Questions on an Antibody and a Bacterial Monooxygenase

The target is an antibiotic biosynthesis monooxygenase from Flavobacteriia, and the binder is an antibody's paired heavy-chain and light-chain variable domains.

Target sequence: MTTKVITRLVHLQITIDRCADFEAFVGPRMGRIAAQPGCLGVRLLHGQPGHYFTVSEWVEEKDLEAYRDSSLFAEIWPTVKPWFAAKAEAWTTTQIPF

Starting binder, numbered straight along each chain: VH: EVQLQESGPGLVKPSQSLSLTCTVTGYSITSNYRWNWLRQLPGNKLEWMGYINFLGDTRYNPSLKRRISITRDTSKNQFFLQLNSVTTEDTATYYCARMDTLFSYYIDYWGQGTSVTVSS VL: DIQMTQTTSSLSASLGDRVTISCRASQDILKKLNWYQQKPDGTVKLLIYYADDLDSGVPSRFSGSGSGTDYSLTISNLDQDDIATYFCQQSLGGQYTFGGGTKLEIK

The predicted pose of the binder on its target:
């Protein structure tokens, strides 16, 4: 393993009456997240009603920090945060080799 | 719960190295987060010095970069500060701290602080 | 290099008062601003992160506000336990610079 890739997992619960707004706002912006320096990919996943996940991969932890300091993050987070039905959860992980 | 405790000598002579230990209980330093050193200089001047993260990567304040080293002993759940070539301007209260990095970047747990005087 | 300014270094107020502590950044910090409380014995704890989010266990009489370059911490119903020095700190761009602190005293 020459580079320790960071996998960032985010779980969001969105109020049911705002899910369409959430998808309409976040979906088109996913490509801009994927284009952030050091981002190796991002997926937006829908589970049970109101439950969304993002899975993203970053070359280094500091690249994730740079994204969270970006104008894109400042556009997204304040817009979606009022729609949360519960406190957001996140995990910053690394792969266990096997 | 999560606790951080600084330890080390309170008096260091100029031109020598300052060495401090942070002992962490209630959470493994390899599980997540950034593990930081900060100091409070005279006049309430708080300064972030650097961190070692859960992966062992380090980042230092550019003002200290050539003099500072942060390392860890994962088997003891400890991380360490070394500041080389100290002067009286390094006299401060030193804190170790955990930085939450999950949604925004903030220090959620501080050590109690340890006073270090640099004097001949 | 982002500079953080707390123009009021010392503030005196009465029990039960409402006080507001100001913090100004040298540039837009995108709400990446935290507030810390340092008690007279030197112990420090987080009060507020991301400008207006209360840390778990912090009394609701503490609140934060602001955006861009101007931020504030408000303490309502001032209590003896609130005697402390309050620091703002920005976290934009991997820089973690602090304001000079505002010492709160009860008269």
């Amino acid at each position: 393993m020459t580079t320790k890739v960071i996998t960032r997992l985010v779980h969001l619960q969105i109020t049911i009456d705002r899910c369409a707004d959430f998808e309409a706002f976040v979906g088109p912006r996913m490509g801009r997240i994927a284009a952030q320096p050091g981002c190796l990919g991002v997926r937006l996943l829908h589970g049970q009603p109101g439950h969304y996940f993002t899975v993203s991969e970053w070359v280094e932890e500091k690249d994730l920090e740079a994204y969270r300091d970006s104008s894109l993050f400042a556009e997204i987070w304040p817009t979606v945060k009022p729609w949360f039905a519960a406190k957001a959860e996140a995990w910053t992980t690394t792969q266990i080799p096997f | 719960e999560v606790q951080l405790q600084e330890s080390g000598p309170g008096l260091v002579k100029p031109s020598q190295s300052l060495s401090l230990t942070c002992t962490v209980t209630g959470y493994s330093i390899t599980s997540n987060y950034r593990w930081n050193w900060l100091r409070q200089l005279p006049g309430n001047k708080l300064e972030w010095m650097g961190y070692i993260n859960f992966l062992g990567d380090t980042r230092y304040n550019p003002s200290l970069k050539r003099r500072i080293s942060i390392t860890r002993d994962t088997s003891k759940n400890q991380f360490f500060l070394q500041l080389n070539s100290v002067t009286t301007e390094d006299t401060a209260t030193y804190y170790c701290a955990r930085m939450d990095t999950l949604f925004s970047y903030y220090i959620d747990y501080w050590g109690q602080g340890t006073s270090v005087t640099v004097s001949s | 290099d982002i500079q953080m300014t707390q123009t009021t270094s010392s503030l005196s107020a009465s029990l039960g008062d409402r006080v507001t502590i100001s913090c100004r950044a040298s540039q837009d910090i995108l709400k990446k601003l935290n507030w810390y409380q340092q008690k007279p014995d030197g112990t420090v704890k987080l009060l507020i992160y991301y400008a207006d989010d209360l840390d778990s266990g912090v009394p609701s009489r503490f609140s934060g506000s602001g955006s861009g370059t101007d931020y504030s911490l408000t303490i309502s119903n001032l209590d003896q336990d609130d005697i402390a020095t309050y620091f703002c700190q920005q976290s934009l761009g991997g820089q973690y610079t602090f304001g000079g602190g505002t010492k709160l005293e009860i008269k």

Every statement about binding here rests on a computed estimate of the interface, and the structures are computed too; nothing has been measured.

In the starting design, which serves as the first template, heavy-chain Tyr105 lies in the third heavy-chain loop and packs against the target's Glu65 and Arg68. I hope you don't mind my asking, but does heavy-chain Tyr105 to Glu reduce how well the binder holds onto the target? No, the predicted hold becomes firmer, and this candidate becomes the template. Glu105 forms a salt bridge with the target's Arg68, though it also sits near the like charges of Glu65 and Asp69. Elsewhere, light-chain Tyr96 gives up its hydrogen bond to Glu65. The likely gain is a negative charge set against a positive one.

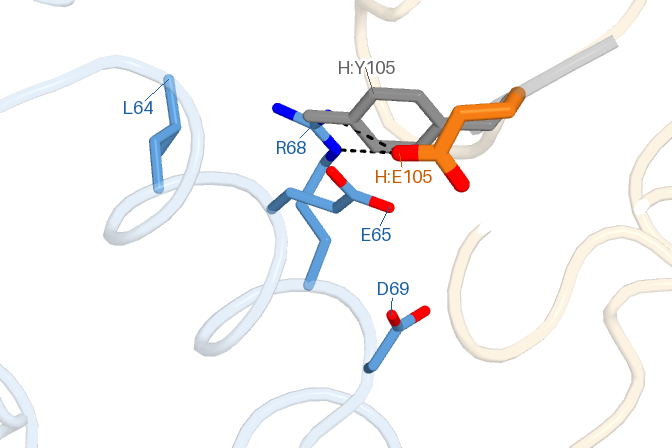
Heavy-chain Tyr105 to Glu, with the old side chain in gray, the new one in orange and the target's Glu65, Arg68 and Asp69 among the residues in blue. Each close-up shows one of several predicted models, with close polar atoms joined by dashes; the text counts only contacts that most of the models share.

The next candidate carries two substitutions, heavy-chain Arg34 to Tyr and light-chain Lys31 to Tyr, each in the first loop of its chain. Arg34 makes salt bridges with the target's Glu61 and Glu65 but lies close to the like charge of Arg68, while Lys31 lies close to the target's Lys81, again like charge near like. I'm curious, and would appreciate your insight, about whether the pair leaves the target bound more firmly than the template does. Yes, more firmly, by the prediction, and both substitutions are carried forward. Tyr34 now hydrogen-bonds to Glu61 and Glu65, and Tyr31 packs on the target's Pro78. Light-chain Tyr50 also gains packing on Phe73 and Pro78. Removing two positive charges from positively charged surroundings may help, though the pair can't be separated.

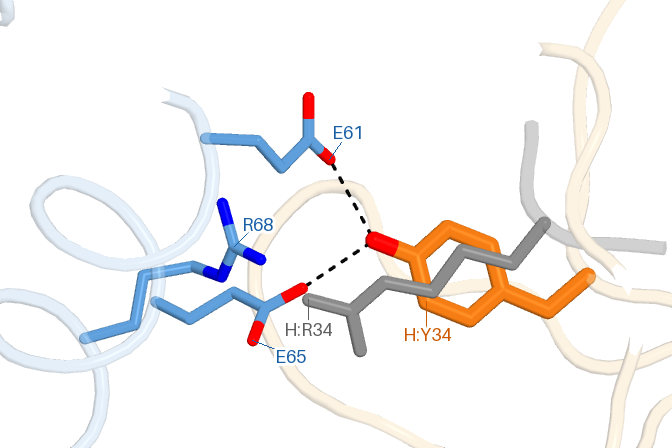
Heavy-chain Arg34 to Tyr, shown with the target's Glu61, Glu65 and Arg68.

Now take three light-chain substitutions together: Tyr31 to Pro, Tyr50 to Leu and Gly94 to Val. In the template, Tyr31 packs on the target's Pro78, Tyr50 in the second loop packs on Phe73, Trp77 and Pro78, and Gly94 in the third loop only grazes Asp69. If this variant were made, would it lose grip on the target? Yes, its grip is predicted to loosen greatly, so the template stays. The model no longer places the binder dependably, which leaves no new contacts to read. Losing two aromatic side chains from a greasy patch may be part of it, but the three changes came together.

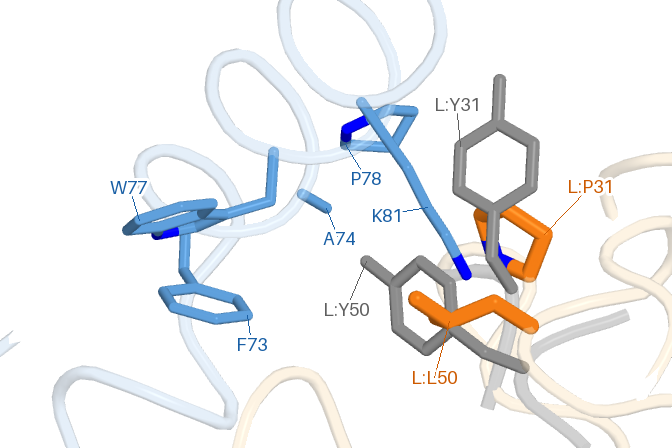
Light-chain Tyr31 to Pro and Tyr50 to Leu, shown with the target's Phe73, Ala74, Trp77, Pro78 and Lys81.

In what direction, if any, would heavy-chain Asp100 to Asn, heavy-chain Leu102 to Asp and light-chain Tyr96 to Trp, made together, move binding to the target? All three lie in third loops. Leu102 gives a backbone hydrogen bond to the target's Arg8 and packs on Ala90; Asp100 and Tyr96 have no steady contact. Upward, says the prediction, and the three join the template. Asp102 keeps both of Leu102's contacts, and the other two positions still touch nothing steadily. Heavy-chain Tyr34 and Phe54 now pack on Glu61, and Phe54 on Thr92 as well. The contacts don't show which substitution deserves the credit.

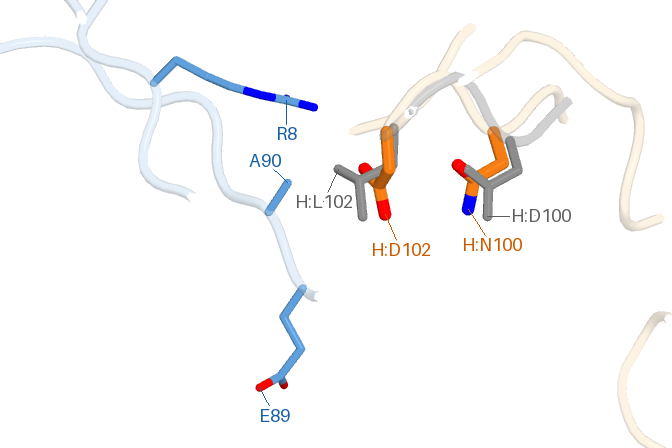
Heavy-chain Asp100 to Asn and Leu102 to Asp, shown with the target's Arg8, Glu89 and Ala90.

Heavy-chain Thr101, in the third loop, offers the target's Arg68 a hydrogen bond from its backbone. I hope you don't mind my asking, but does heavy-chain Thr101 to Glu reduce how well the binder holds on? No, the predicted hold is about the same, and the template is kept. Glu101 retains the backbone bond and adds a salt bridge with Arg68, yet it also comes close to the target's Glu61. Heavy-chain Tyr34 loses its packing on Glu61 and Glu65. Attraction to one neighbor may be cancelled by repulsion from another.

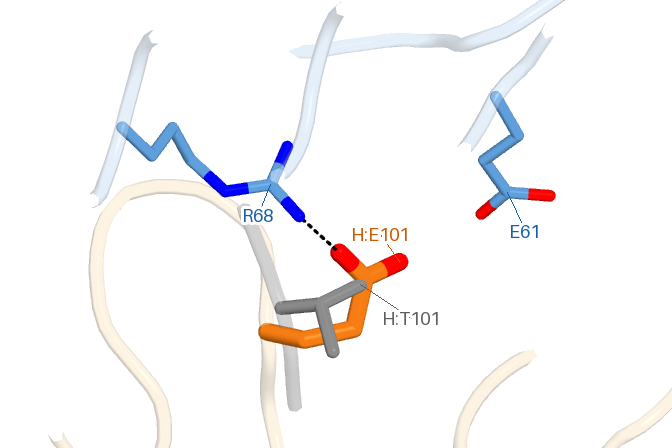
Heavy-chain Thr101 to Glu, shown with the target's Glu61 and Arg68.

Light-chain Tyr50 packs on the target's Phe73, Trp77 and Pro78. I'm curious, and would appreciate your insight, about whether light-chain Tyr50 to Arg leaves the target bound more firmly than the template does. No, less firmly, by the prediction, and the template stands. Arg50 packs on Trp77 alone and lies near the target's Lys81. A positive charge beside another positive charge, where an aromatic ring had been, is a likely reason.

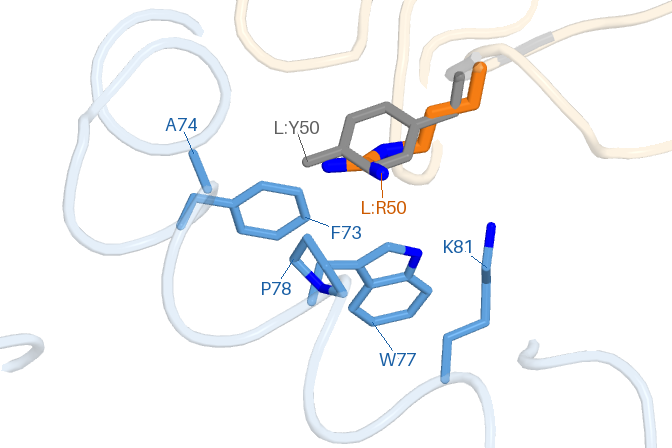
Light-chain Tyr50 to Arg, shown with the target's Phe73, Ala74, Trp77, Pro78 and Lys81.

What about light-chain Leu30 to Glu, in the first loop, where the leucine packs on the target's Ala74? If this variant were made, would it lose grip on the target? Yes, its grip is predicted to loosen a great deal, and the template is unchanged. Glu30 still packs on Ala74, but light-chain Tyr50 loses its contact with Phe73. A charged side chain probably suits this nonpolar neighbor poorly.

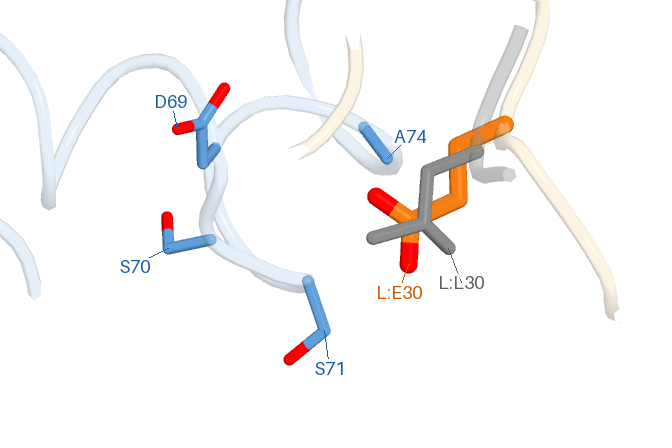
Light-chain Leu30 to Glu, shown with the target's Asp69, Ser70, Ser71 and Ala74.

Consider heavy-chain Tyr34 to Phe together with heavy-chain Glu105 to Phe. Tyr34 hydrogen-bonds to and packs on the target's Glu61 and Glu65, while Glu105 holds the salt bridge with Arg68 and sits near Asp69. In what direction, if any, would the pair move binding? Downward, and a long way, in the prediction; the template remains. Phe34 packs only on Glu65, and Phe105 packs on Glu65 and Arg68. Light-chain Lys32 also loses its salt bridge with the target's Asp69. Nonpolar rings can't replace the hydrogen bonds and the salt bridge, which probably matters, though the share of each substitution is unknown.

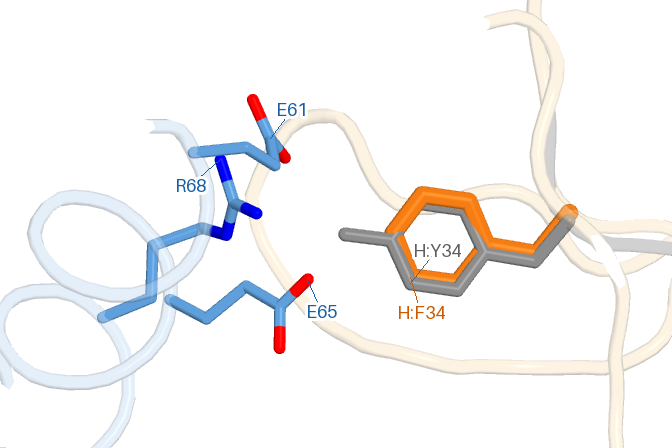
Heavy-chain Tyr34 to Phe, shown with the target's Glu61, Glu65 and Arg68.

The next candidate has heavy-chain Glu105 to Tyr and light-chain Tyr31 to Phe. Glu105 again starts with its salt bridge to the target's Arg68, and Tyr31 with its packing on Pro78. I hope you don't mind my asking, but does this pair reduce how well the binder holds onto the target? Yes, the predicted hold is greatly reduced, and the template stays. Tyr105 packs on Glu65 and Arg68 and hydrogen-bonds to Arg68, while Phe31 still packs on Pro78. Light-chain Lys32 loses its salt bridge with Asp69. The missing negative charge at 105 is a likely contributor, but the light-chain change can't be ruled out.

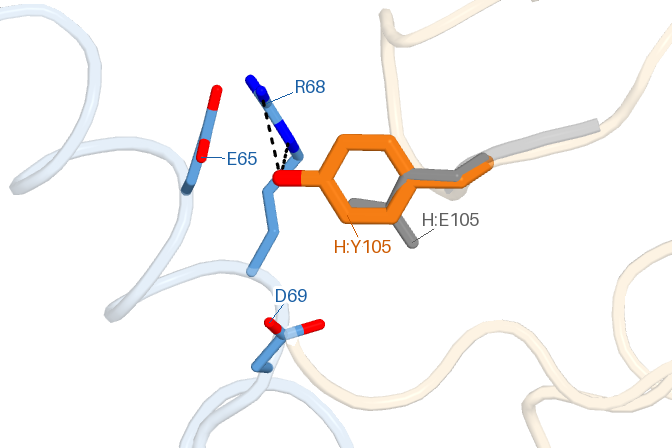
Heavy-chain Glu105 to Tyr, shown with the target's Glu65, Arg68 and Asp69.

Returning to heavy-chain Tyr34, with its hydrogen bonds to and packing on the target's Glu61 and Glu65, I'm curious, and would appreciate your insight, about whether Tyr34 to Trp leaves the target bound more firmly than the template does. No, just about as firmly, by the prediction, so nothing is carried forward. Trp34 packs on both glutamates but hydrogen-bonds only to Glu61. Heavy-chain Asn53 gains a hydrogen bond to Glu61, while Leu55 loses its packing there. Tryptophan, like tyrosine, is aromatic and can hydrogen-bond, which may be why it serves.

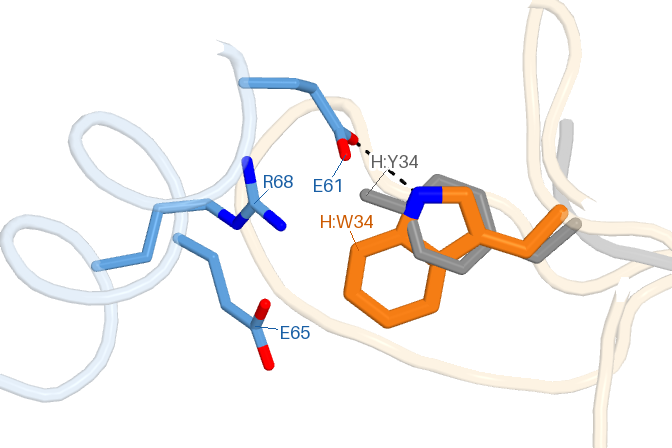
Heavy-chain Tyr34 to Trp, shown with the target's Glu61, Glu65 and Arg68.

Three substitutions come next: heavy-chain Tyr51 to Thr, heavy-chain Phe103 to Asp and light-chain Ser91 to Arg. Phe103, in the third loop, packs on the target's Val10, Trp77, Ala88, Glu89 and Ala90. Tyr51 has only a slight touch on Glu65, and Ser91 a slight touch on Asp69. If this variant were made, would it lose grip on the target? Yes, its grip is predicted to loosen, and the template is kept. Asp103 packs on Trp77 alone, with a hydrogen bond to it and a backbone hydrogen bond to Arg68. Thr51 has no steady contact, and Arg91 touches Asp69 no better than serine did. A small charged side chain is probably a poor stand-in for phenylalanine on this mostly nonpolar surface, though the trio was not separated.

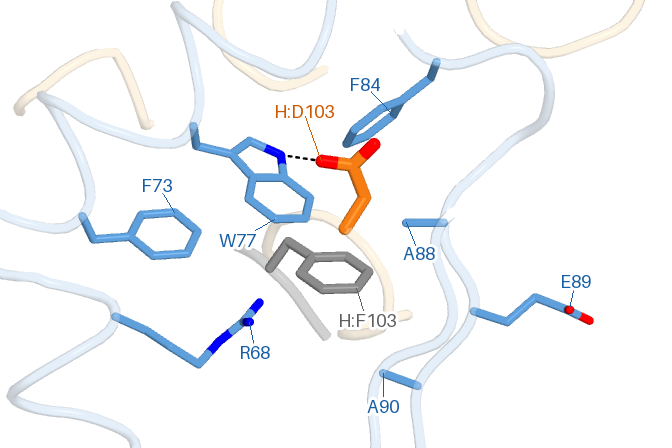
Heavy-chain Phe103 to Asp, shown with the target's Val-free side of the patch, including Arg68, Trp77, Ala88, Glu89 and Ala90.

In what direction, if any, would light-chain Leu30 to Phe move binding to the target? Leu30 is the residue packed on the target's Ala74. Downward, the prediction says, and the template stays. Phe30 still packs on Ala74, but light-chain Tyr50 again loses Phe73. Phenylalanine is as nonpolar as leucine, so its greater size is the likelier difficulty.

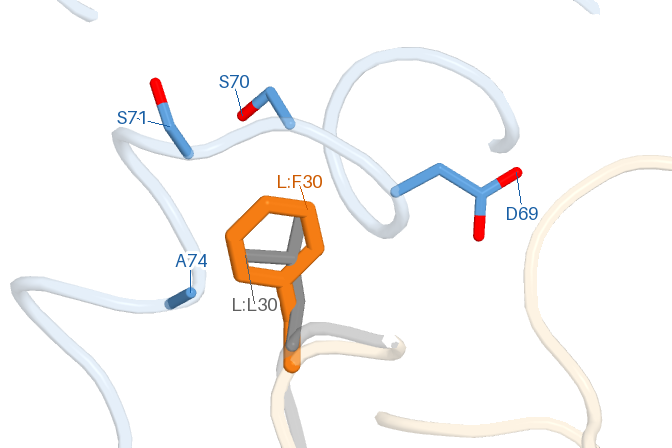
Light-chain Leu30 to Phe, shown with the target's Asp69, Ser70, Ser71 and Ala74.

Light-chain Ala51, in the second loop, has no steady contact with the target. I hope you don't mind my asking, but does light-chain Ala51 to Thr reduce how well the binder holds on? No, the predicted hold is about the same, and the template is unchanged. Thr51 makes no steady contact either. Heavy-chain Leu55 loses its packing on Glu61, with little apparent cost.

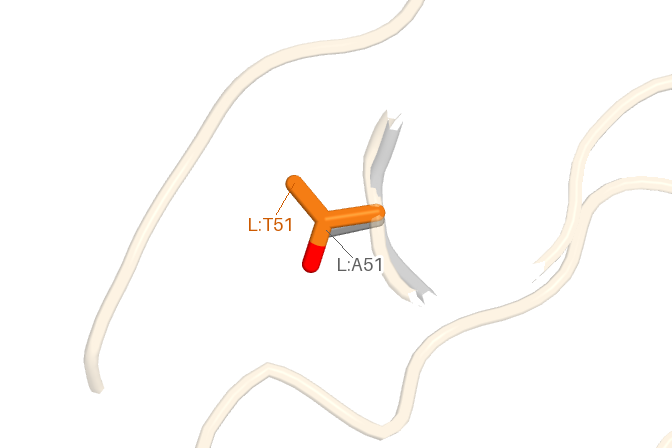
Light-chain Ala51 to Thr, with no target residue close enough to be drawn.

Now heavy-chain Tyr51 to His, Leu55 to Gln and Asp102 to Ser are made together. Tyr51 lightly touches the target's Glu65, Leu55 packs on Glu61, and Asp102 packs on Ala90 and gives Arg8 a backbone hydrogen bond. I'm curious, and would appreciate your insight, about whether the trio leaves the target bound more firmly than the template does. No, about equally firmly, by the prediction, and the template stands. His51 has no steady contact, Gln55 only grazes Glu61, and Ser102 keeps the backbone bond but not the packing. That surviving bond doesn't depend on side-chain charge, which may help explain the tolerance.

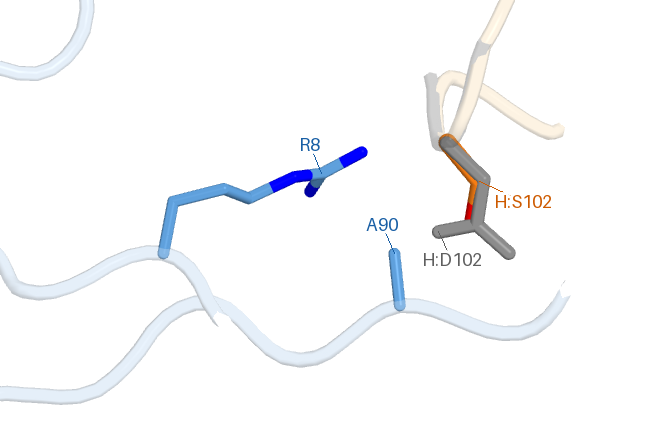
Heavy-chain Asp102 to Ser, shown with the target's Arg8 and Ala90.

If a variant with heavy-chain Phe54 to Trp and light-chain Tyr50 to Met were made, would it lose grip on the target? Phe54, in the second loop, packs on the target's Glu61 and Thr92, and Tyr50 on Phe73, Trp77 and Pro78. Yes, its grip is predicted to loosen, so the template remains. Trp54 packs on Thr92, Thr93 and Thr94 but leaves Glu61, and Met50 makes only slight contact with Phe73, Trp77 and Lys81. Methionine has no aromatic ring to offer, a plausible part of the loss, though the two changes arrived together.

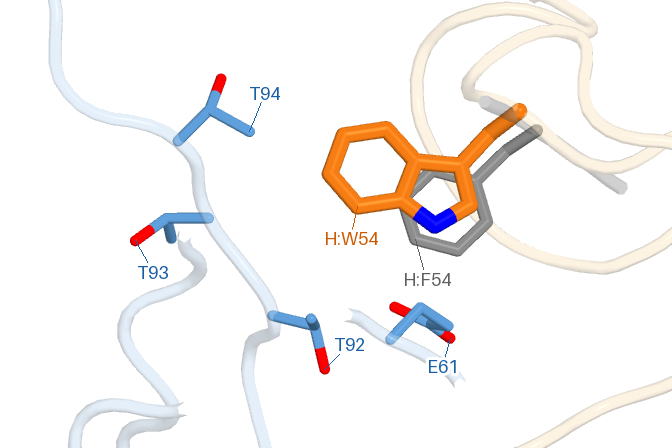
Heavy-chain Phe54 to Trp, shown with the target's Glu61, Thr92, Thr93 and Thr94.

In what direction, if any, would heavy-chain Leu55 to Asp move binding to the target? Leu55 packs on the target's Glu61. In no clear direction; the prediction stays put, and so does the template. Asp55 lies close to Glu61, like charge near like, and heavy-chain Tyr34 and Phe54 lose their packing on that glutamate. Why this costs so little, the contacts don't explain.

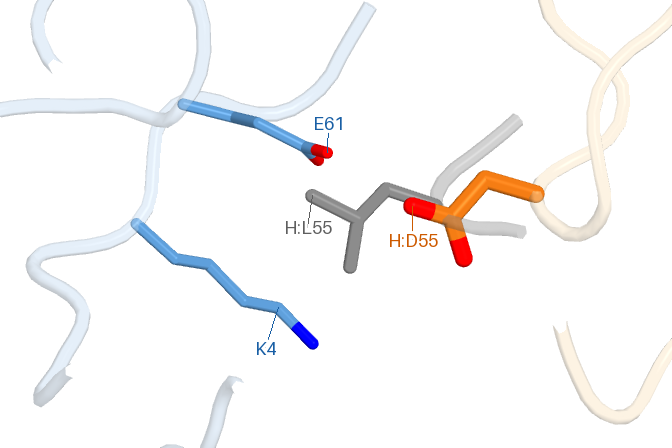
Heavy-chain Leu55 to Asp, shown with the target's Lys4 and Glu61.

Light-chain Gly93, in the third loop, gives the target's Asp69 a hydrogen bond from its backbone. I hope you don't mind my asking, but does light-chain Gly93 to Asn reduce how well the binder holds onto the target? No, the predicted hold is about the same, and the template is kept. Asn93 makes the same backbone bond. Since the side chain isn't the part doing the bonding, changing it may matter little.

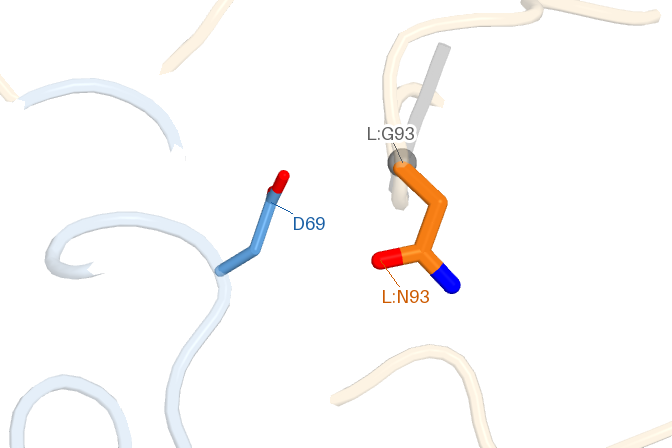
Light-chain Gly93 to Asn, shown with the target's Asp69.

One candidate joins heavy-chain Thr101 to Tyr with light-chain Asp53 to Arg. Thr101 supplies its backbone hydrogen bond to the target's Arg68, and Asp53, in the second loop, packs on Lys81 and forms a salt bridge with it. I'm curious, and would appreciate your insight, about whether the pair leaves the target bound more firmly than the template does. No, far less firmly, by the prediction, and the template stays. The binder is no longer placed with confidence, so its contacts can't be read. Arginine would bring a positive charge toward Lys81 in place of a negative one, a possible reason, but the tyrosine may share the blame.

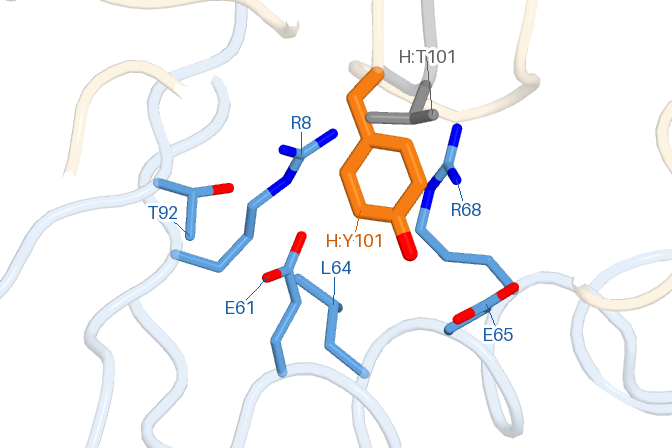
Heavy-chain Thr101 to Tyr, shown with the target's Arg8, Glu61, Leu64, Glu65, Arg68 and Thr92.

The best design is therefore the template set by the fourth candidate, predicted to bind far better than the start. It carries heavy-chain Tyr34, Asn100, Asp102 and Glu105, and light-chain Tyr31 and Trp96.

Final binder: VH: EVQLQESGPGLVKPSQSLSLTCTVTGYSITSNYYWNWLRQLPGNKLEWMGYINFLGDTRYNPSLKRRISITRDTSKNQFFLQLNSVTTEDTATYYCARMNTDFSEYIDYWGQGTSVTVSS VL: DIQMTQTTSSLSASLGDRVTISCRASQDILYKLNWYQQKPDGTVKLLIYYADDLDSGVPSRFSGSGSGTDYSLTISNLDQDDIATYFCQQSLGGQWTFGGGTKLEIK

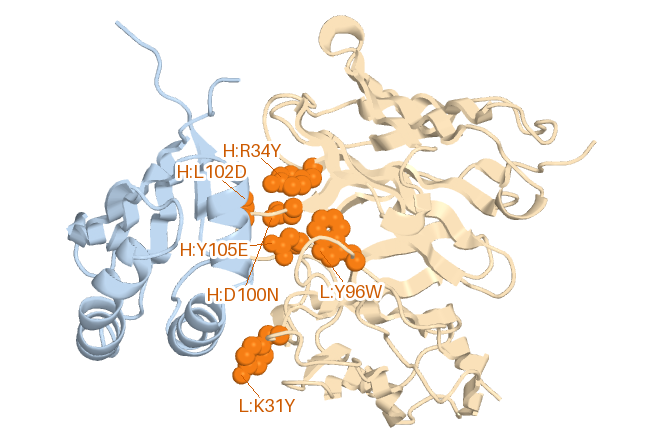
The whole final complex, with the target in pale blue, the binder in pale orange and the side chains that differ from the start as orange spheres.

What, then, does this target want from a binder? At heavy-chain 105, the predictions favor glutamate, facing the target's Arg68. Tyrosine gave way to it with a gain, and both candidates that removed it fell far, though each carried a second change. At heavy-chain 34, they favor an aromatic side chain that can also hydrogen-bond to Glu61 and Glu65: tyrosine and tryptophan do about equally well, while phenylalanine is doubtful, having been tried only alongside the loss of Glu105.

On the nonpolar side, the predictions favor tyrosine at light-chain 50, against Phe73, Trp77 and Pro78. Arginine alone is worse there, and leucine and methionine appeared only in weaker combinations. Leucine suits light-chain 30, where both a charge and a larger ring do harm. Phenylalanine at heavy-chain 103 and tyrosine at light-chain 31 look worth keeping, on less certain evidence, and so does aspartate at light-chain 53, opposite Lys81.

Other places are more forgiving. Heavy-chain 55, light-chain 51 and light-chain 93 accept the changes tried with little predicted effect, and heavy-chain 101 accepts glutamate. What the predictions advise against is a positive charge near Lys81, a charged side chain against Ala74, and the loss of the negative charge that meets Arg68.